Q: The target is a tetratricopeptide repeat protein from Streptomyces, possibly just one domain of it.

Target: MADLHADLGNHHQAIKRGTRSAGLRRAIGDTDGEACALATVARGCQGTGDHHIALTHARRAVELGRTSIGSHDETLASPLTILATALHHLGHANEALACVREAAQIYTDKGLDSDANALHQQIRTATVPPNSTLPTPR

Starting minibinder: SLRKKLKKLIKLAFKLEEAFDDDEEFEEALDEFEEELLSAKSEDEFYKAFSDFLRFLKRKYGDKFDFDDFFKFFN

Predicted starting complex, target first:
Amino acid sequence: MADLHADLGNHHQAIKRGTRSAGLRRAIGDTDGEACALATVARGCQGTGDHHIALTHARRAVELGRTSIGSHDETLASPLTILATALHHLGHANEALACVREAAQIYTDKGLDSDANALHQQIRTATVPPNSTLPTPR
Amino acid sequence: SLRKKLKKLIKLAFKLEEAFDDDEEFEEALDEFEEELLSAKSEDEFYKAFSDFLRFLKRKYGDKFDFDDFFKFFN
């Protein structure tokens, strides 16, 4: 019980600092920095259970990452898995599965076979399980 | 370029925030910096925001950190 309060405090701090960083980077046109900051915010929102807010930030982070970093950079896999978790919690199973498949393909292309295999196992079980503990990308 | 200078300054700011957690004056200065950047419409206004925040950092942390290396890239 005491650890739950500390965990929520850590998530709120991550959201606060990530939101500030995203805003500053956006203001100066630092698109890849903004994408990374938004992924941090989305992970914090997952930790607080705010799945609609996590979805919004993760989707934006993926969009920015595709246009600035490129669709095959391993840093795109993290926001994709965060987005998939949010979509799953909100009942969008087919879209969540598509995000997991894309993240798995990125890991495969980068030689991160352990991470890719974990996601492929999720895909193979016919649906993305209602699971808030998808593998965290490196 | 000014954008590159701003990226470096933002990185420094978050390292300082991590090192000196719970500093209300620093948080207020970050708010002012963000507001100036968001309202900036010209390169001169971006440079003013950069200069204002850098002056704040030097005044507040100049006795604790060596800003000379950072300033060499901007002087």
């Amino acid at each position: 019980m005491a650890d739950l309060h500390a965990d929520l405090g850590n998530h709120h701090q991550a959201i606060k600092r990530g939101t500030r960083s995203a805003g500053l980077r956006r203001a100066i046109g630092d698109t890849d920095g903004e994408a990374c900051a938004l992924a941090t915010v989305a992970r914090g929102c997952q930790g607080t259970g705010d799945h609609h807010i996590a979805l919004t930030h993760a989707r934006r982070a993926v969009e920015l990452g595709r246009t600035s970093i490129g669709s095959h950079d391993e840093t795109l896999a993290s926001p994709l898995t965060i987005l998939a978790t949010a979509l799953h919690h909100l009942g969008h199973a087919n879209e969540a599965l598509a995000c997991v498949r894309e993240a798995a393909q990125i890991y495969t292309d980068k030689g991160l076979d352990s991470d890719a295999n974990a996601l492929h196992q999720q895909i193979r079980t016919a649906t993305v399980p209602p699971n808030s503990t998808l593998p965290t990308p490196r | 370029s000014l954008r590159k200078k701003l990226k470096k300054l933002i990185k420094l700011a978050f390292k300082l925030e991590e090192a000196f957690d719970d500093d209300e004056e620093f948080e207020e200065a970050l708010d002012e910096f963000e507001e100036e950047l968001l309202s900036a419409k010209s390169e001169d206004e971006f440079y003013k925001a950069f200069s204002d925040f850098l002056r704040f950092l030097k005044r507040k942390y100049g006795d604790k950190f060596d800003f000379d290396d950072f300033f060499k890239f901007f002087n």

All structures here, and all verdicts on whether binding rises, falls or holds, are computed rather than measured.

Is the binder mutant with Arg3Gly and Glu17Ala a predicted gain, loss or neutral change?

A: A loss. Arg3 hydrogen-bonds to the backbone of target Ile28, and Glu17 lies against target Arg17. Trimming both leaves no reliable predicted complex, so neither can be singled out.

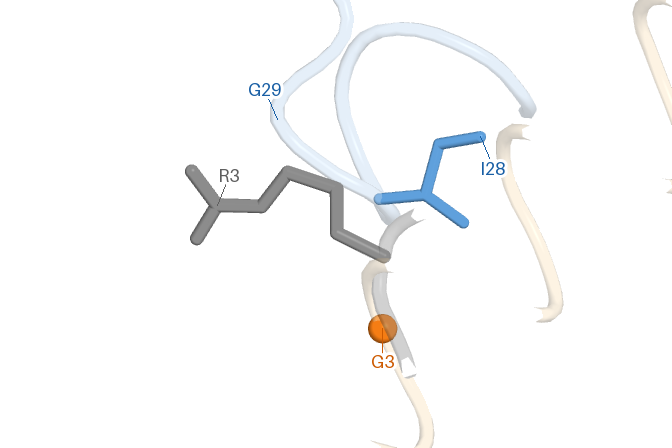
Arg3Gly near target Ile28 and Gly29, with the old side chain gray, the new orange and target residues blue. In every panel, a dashed line is a polar contact in that particular model; the description keeps to bonds found in a majority of the models.

Q: Are Arg3Tyr, Phe14Asp and Glu27Trp likely to reinforce the interaction?

A: No, they likely undermine it. The binder cannot be placed with confidence. Tryptophan cannot keep Glu27's salt bridge to target Arg20, and aspartate offers less surface than Phe14 to target Ser21 and Leu24.

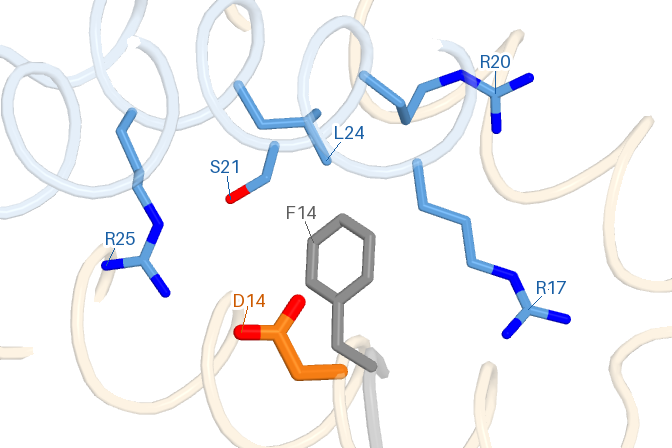
Phe14Asp, laid onto the earlier pose, near target Arg20, Ser21 and Leu24.

Q: Do Lys7Met, Ile10Tyr and Leu30Trp reduce predicted binding?

A: Yes, and the complex becomes uncertain. Methionine lacks the charge that pairs Lys7 with target Asp30. The large rings may crowd target Leu24 and Ile28, beside Ile10, and target Arg20, beside Leu30.

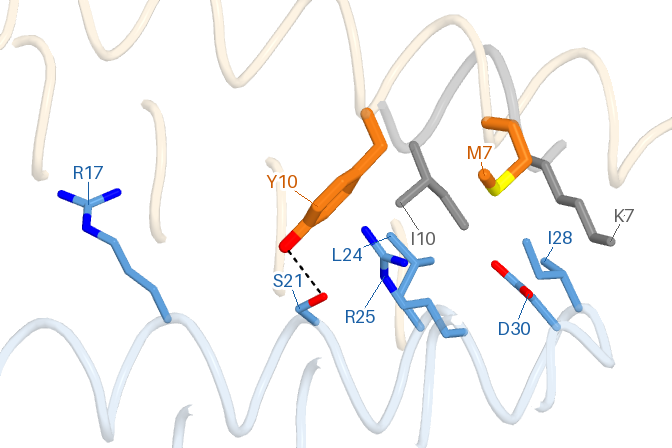
Ile10Tyr and Lys7Met near target Leu24, Ile28 and Asp30.

Q: Is combining Glu17Ala, Glu27Leu and Leu30Arg an upgrade?

A: No, a predicted downgrade, without a dependable pose. Two acids disappear near target Arg17 and Arg20, and a positive charge arrives beside Arg20, so repulsion is plausible.

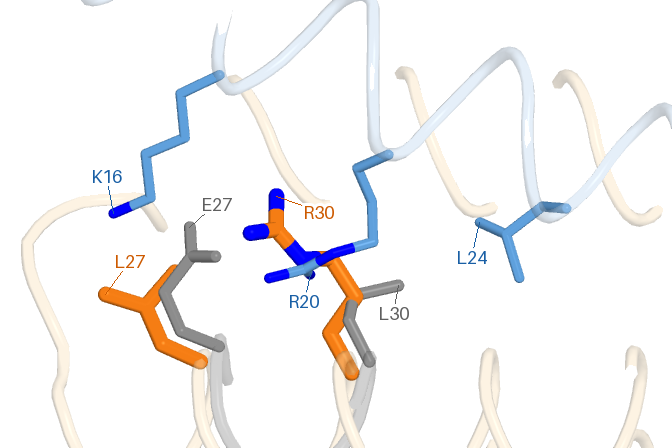
Leu30Arg and Glu27Leu, laid onto the earlier pose, near target Lys16 and Arg20.

Q: Do Leu6Phe, Lys7Arg and Ile10Asn improve binding?

A: No, the prediction is a regression, with no trustworthy placement. All three original residues touch target Ile28, and polar asparagine may suit that greasy spot poorly.

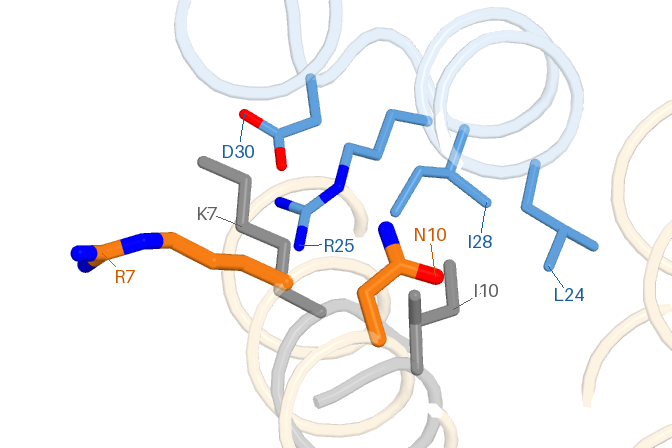
Ile10Asn and Lys7Arg, laid onto the earlier pose, near target Leu24, Ile28 and Asp30.

Q: Gain, loss or neutral for Lys7Ser with Phe14Glu?

A: A large predicted gain, making this the working design. Phe14 rested against target Arg20, Ser21 and Leu24; Glu14 hydrogen-bonds to Ser21 and forms a salt bridge with Arg25. Ser7 gives up lysine's contacts with target Ile28 and Asp30 but hydrogen-bonds to Arg25, and binder Glu27 gains a bridge to target Lys16. The pair probably suits this positively charged face better.

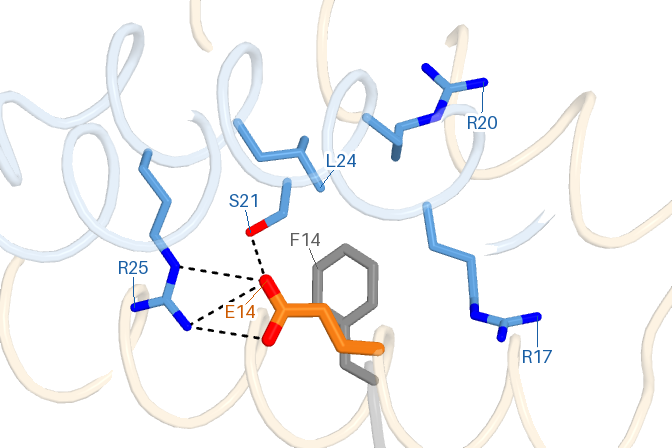
Phe14Glu near target Ser21, Leu24 and Arg25.

Q: Should Ile10Val, Phe50Ala and Gly62Pro strengthen the interaction?

A: Yes, it is likely reinforced, and all three carry forward. In the first helix, Val10 keeps isoleucine's contacts with target Leu24, Arg25 and Ile28. Positions 50, in the third helix, and 62, in a loop, make no lasting target contact. Binder Glu17 reaches target Arg20 while Ser7 loses its hydrogen bond, so the contacts leave the gain unexplained.

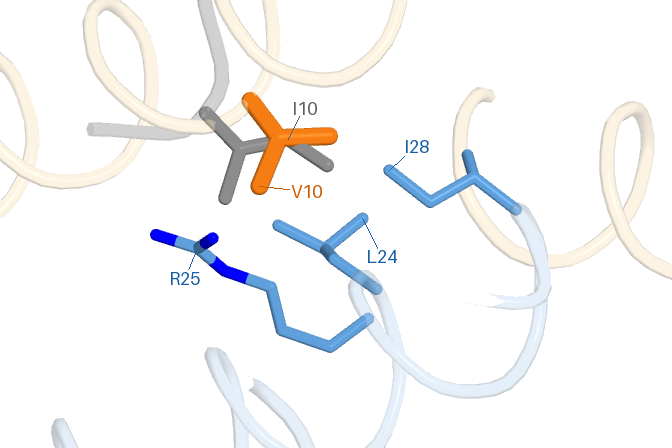
Ile10Val near target Leu24, Arg25 and Ile28.

Q: Do Leu30Tyr and Leu37Ala, in the second helix, weaken binding?

A: Yes, sharply, in the prediction. Tyr30 adds target Leu24 to its Arg20 contact, but Ala37 no longer reaches target Ala27 and Ile28, and binder Val10 also loses Ile28. New salt bridges from binder Glu17 apparently cannot offset uncovering this hydrophobic patch.

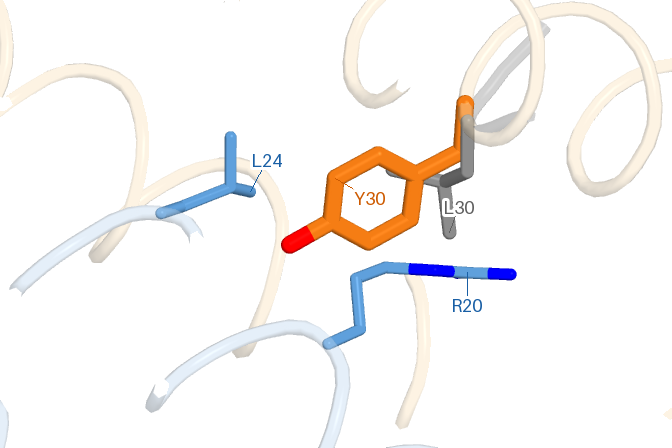
Leu30Tyr near target Arg20 and Leu24, with the old binder laid onto the new pose.

Q: Does Leu6His with Glu27Ser beat the working design?

A: No, it is a computed downgrade. His6 still touches target Ile28. Ser27 keeps a backbone hydrogen bond to target Arg20 but loses the salt bridges to Lys16 and Arg20, the likelier cost.

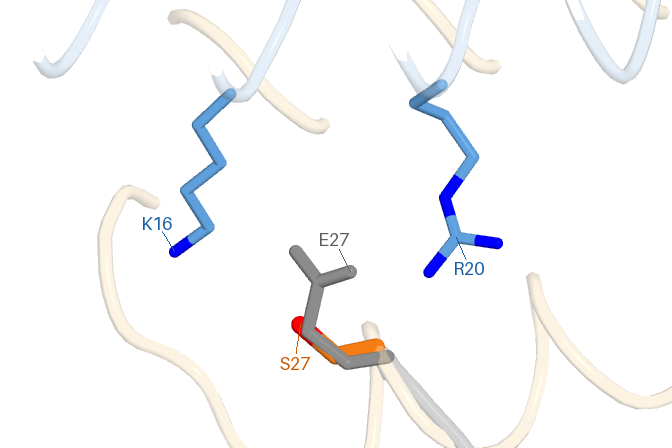
Glu27Ser near target Lys16 and Arg20.

Q: Are Val10Met, Leu30Ile and Glu34Asp an improvement?

A: No, a large predicted regression, with no credible pose. Glu34 bridges to target Arg20 while lying along Gly23 and Leu24, and shorter aspartate may not manage both. The reshaped hydrophobic side chains could also contribute.

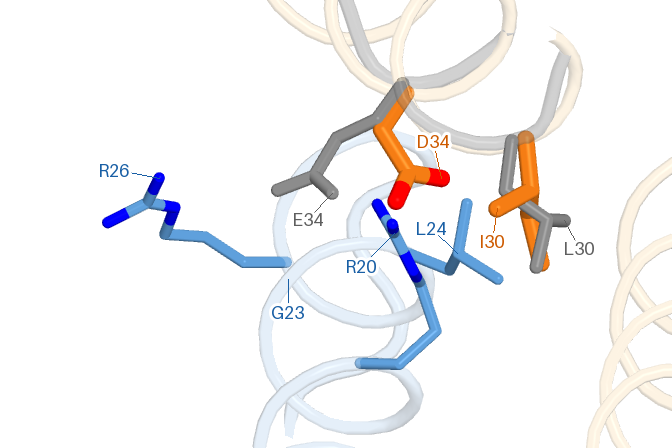
Glu34Asp and Leu30Ile, laid onto the earlier pose, near target Arg20, Gly23 and Leu24.

Q: How would you label Glu14Asp with Phe46Lys?

A: A predicted loss. Asp14 keeps the hydrogen bond to target Ser21 and the bridge to Arg25, but no longer nestles against Ser21. Phe46 only grazed target Ala27; lysine there makes no lasting contact and might disturb the binder's fold.

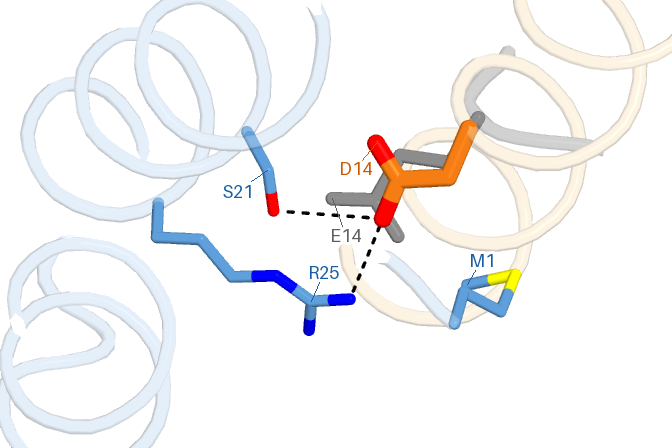
Glu14Asp near target Ser21 and Arg25.

Q: Is the interaction likely to be reinforced by Val10Ala and Leu30Ala?

A: No, likely undermined. Ala30 still meets target Arg20, but Ala10 keeps only Arg25, losing Leu24 and Ile28, so it seems too small. Binder Asp21 also loses its links to target Gln13 and Lys16.

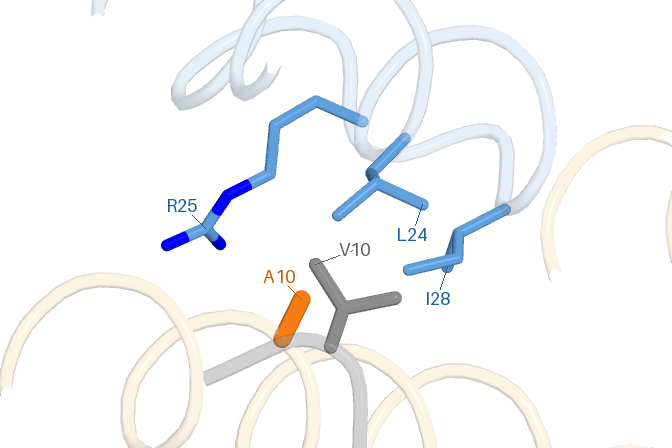
Val10Ala near target Leu24, Arg25 and Ile28.

Q: Do Arg3Phe and Glu36Asp reduce binding?

A: No, predicted binding holds, and the working design stays. Arg3 by now only brushes the target from Ile28 to Thr31. Phe3 settles against Ile28, with no clear benefit, and position 36 makes no lasting contact either way.

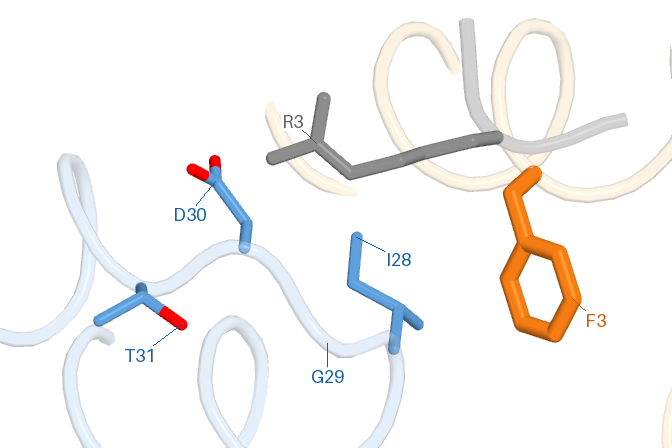
Arg3Phe near target Ile28, Gly29, Asp30 and Thr31.

Q: Is Glu14Ile with Glu34Pro an upgrade?

A: No, a steep predicted downgrade, and the pose is unresolved. The replacements remove the acids that pair with target Arg25 and Arg20, and proline may also distort the second helix.

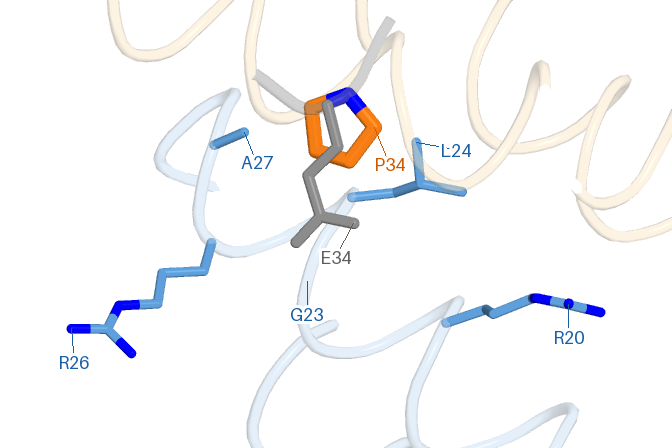
Glu34Pro near target Arg20, Gly23 and Leu24.

Q: Do Arg3Phe, Ser7Val and Leu38Ala improve binding?

A: Yes, a predicted improvement, and this becomes the working design. Phe3 and Val7 both lean on target Asp30, where their predecessors made only glancing contact, while Ala38 mostly withdraws from target Ala27. Arg3Phe appeared in a neutral mutant, so the benefit may depend on its companions.

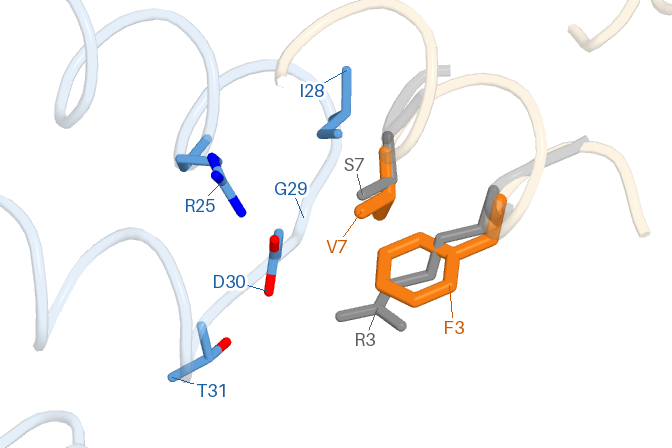
Arg3Phe and Ser7Val near target Ile28 and Asp30.

Q: Gain, loss or neutral for Glu17Asp with Leu37Arg?

A: A large predicted loss. Arg37 retains leucine's contact with target Ile28 and hydrogen-bonds to the backbone of Ala27. Asp17 leaves target Arg17 and bridges to Arg20, while binder Glu34 loses its own bridge there. That exchange may be costly, as may a charge beside the hydrophobic patch.

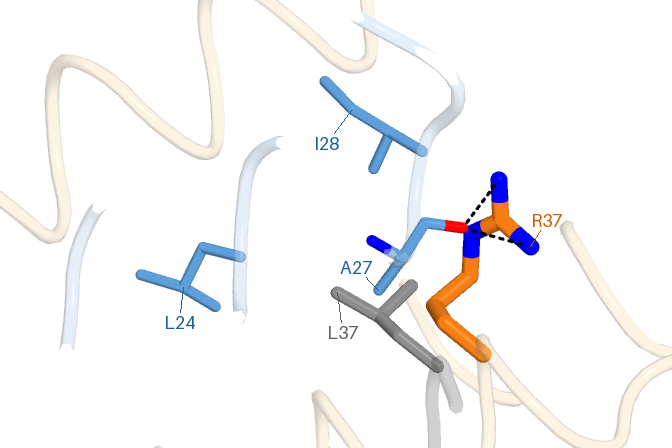
Leu37Arg near target Leu24, Ala27 and Ile28.

Q: Are Leu6Gln, Glu17His and Tyr61Phe likely to reinforce binding?

A: No, they likely leave it as is, and they are not kept. Gln6 still touches target Ile28, and His17 adds target Lys16 to the Arg17 and Arg20 contacts. Binder Asp21 trades its Gln13 bond and Lys16 bridge for a backbone hydrogen bond, perhaps evening things out. Position 61 has no lasting contact.

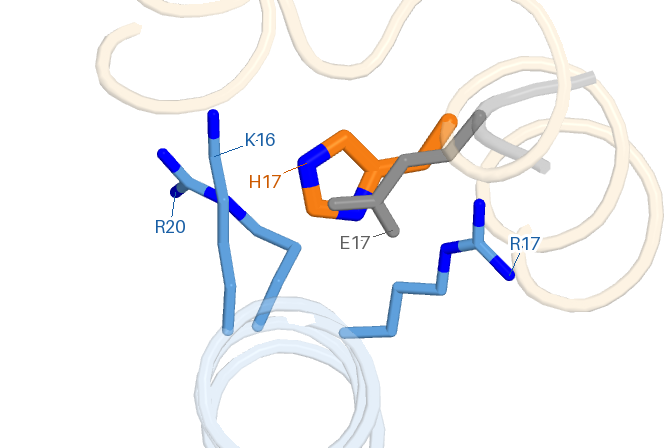
Glu17His near target Lys16, Arg17 and Arg20.

Q: Do Phe3Asp, Leu6Ala and Leu37Gln lower predicted binding?

A: Yes, greatly, and no convincing complex emerges. Both leucines covered target Ile28, and the new aspartate replaces a ring beside target Asp30, where like charges could repel.

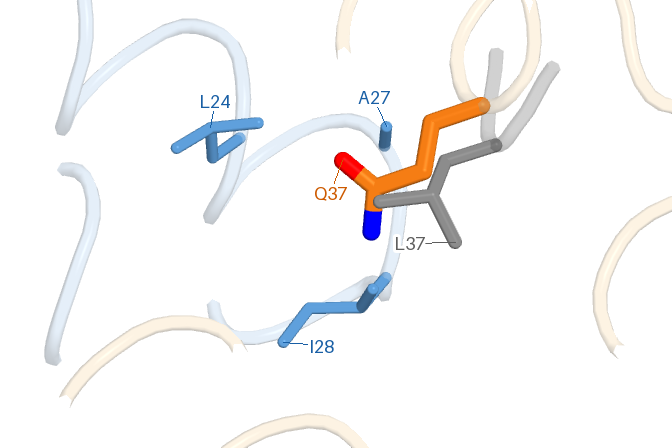
Leu37Gln near target Leu24, Ala27 and Ile28.

Q: Are Glu14Phe, Leu37Ile and Phe46Val an upgrade over the working design?

A: No, a major predicted downgrade, and the binder shifts. Phe14 touches target Ser21, Leu24 and Arg25 but cannot make glutamate's hydrogen bond or salt bridge. Ile37 loses target Ile28, and Val46 loses phenylalanine's faint contacts. Both the polar and hydrophobic anchors appear to suffer.

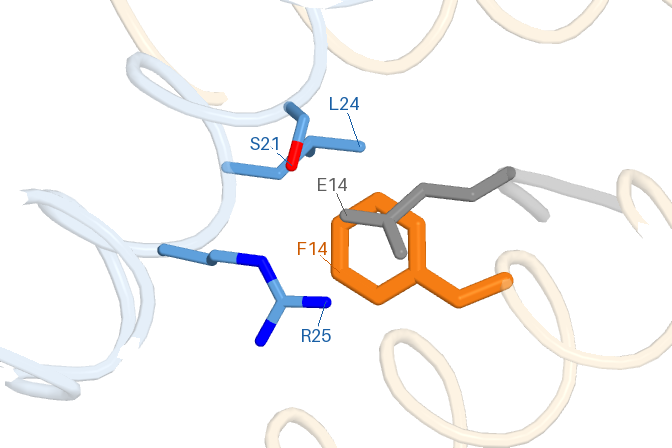
Glu14Phe near target Ser21, Leu24 and Arg25.

Q: Which design comes out best overall?

A: The one carrying Arg3Phe, Lys7Val, Ile10Val, Phe14Glu, Leu38Ala, Phe50Ala and Gly62Pro. It is predicted to bind far better than the start, with a confidently modelled interface.

Its sequence: SLFKKLVKLVKLAEKLEEAFDDDEEFEEALDEFEEELASAKSEDEFYKAASDFLRFLKRKYPDKFDFDDFFKFFN

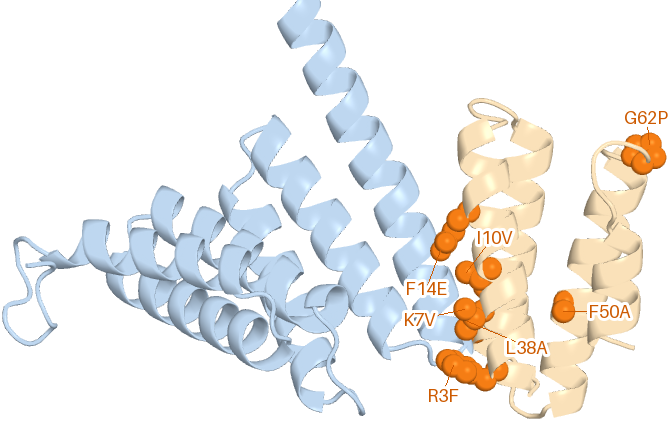
The final complex, with the target pale blue, the binder pale orange and side chains that differ from the start as orange spheres.

Q: What does this target want from a binder?

A: The predictions favor acids facing its basic residues and well-fitted hydrophobic side chains over Leu24 and Ile28, though replacements came in groups, so individual roles are inferred.

On the binder, Glu14 engages target Ser21 and Arg25. Glu27, Asp31 and Glu34 surround target Arg20, while Glu27 and Asp21 pair with target Lys16. Val10, Phe33 and Leu37 cover the hydrophobic patch, Leu30 lies along target Arg20, and Phe3 and Val7 flank target Asp30. Binder positions 6 and 17 seem more tolerant, accepting glutamine and histidine together.

The predictions argue against shortening or neutralizing the glutamates at 14 and 34, dropping the charge at 27, going as small as alanine or as bulky as methionine or tyrosine at 10, and replacing either Leu30 or Leu37.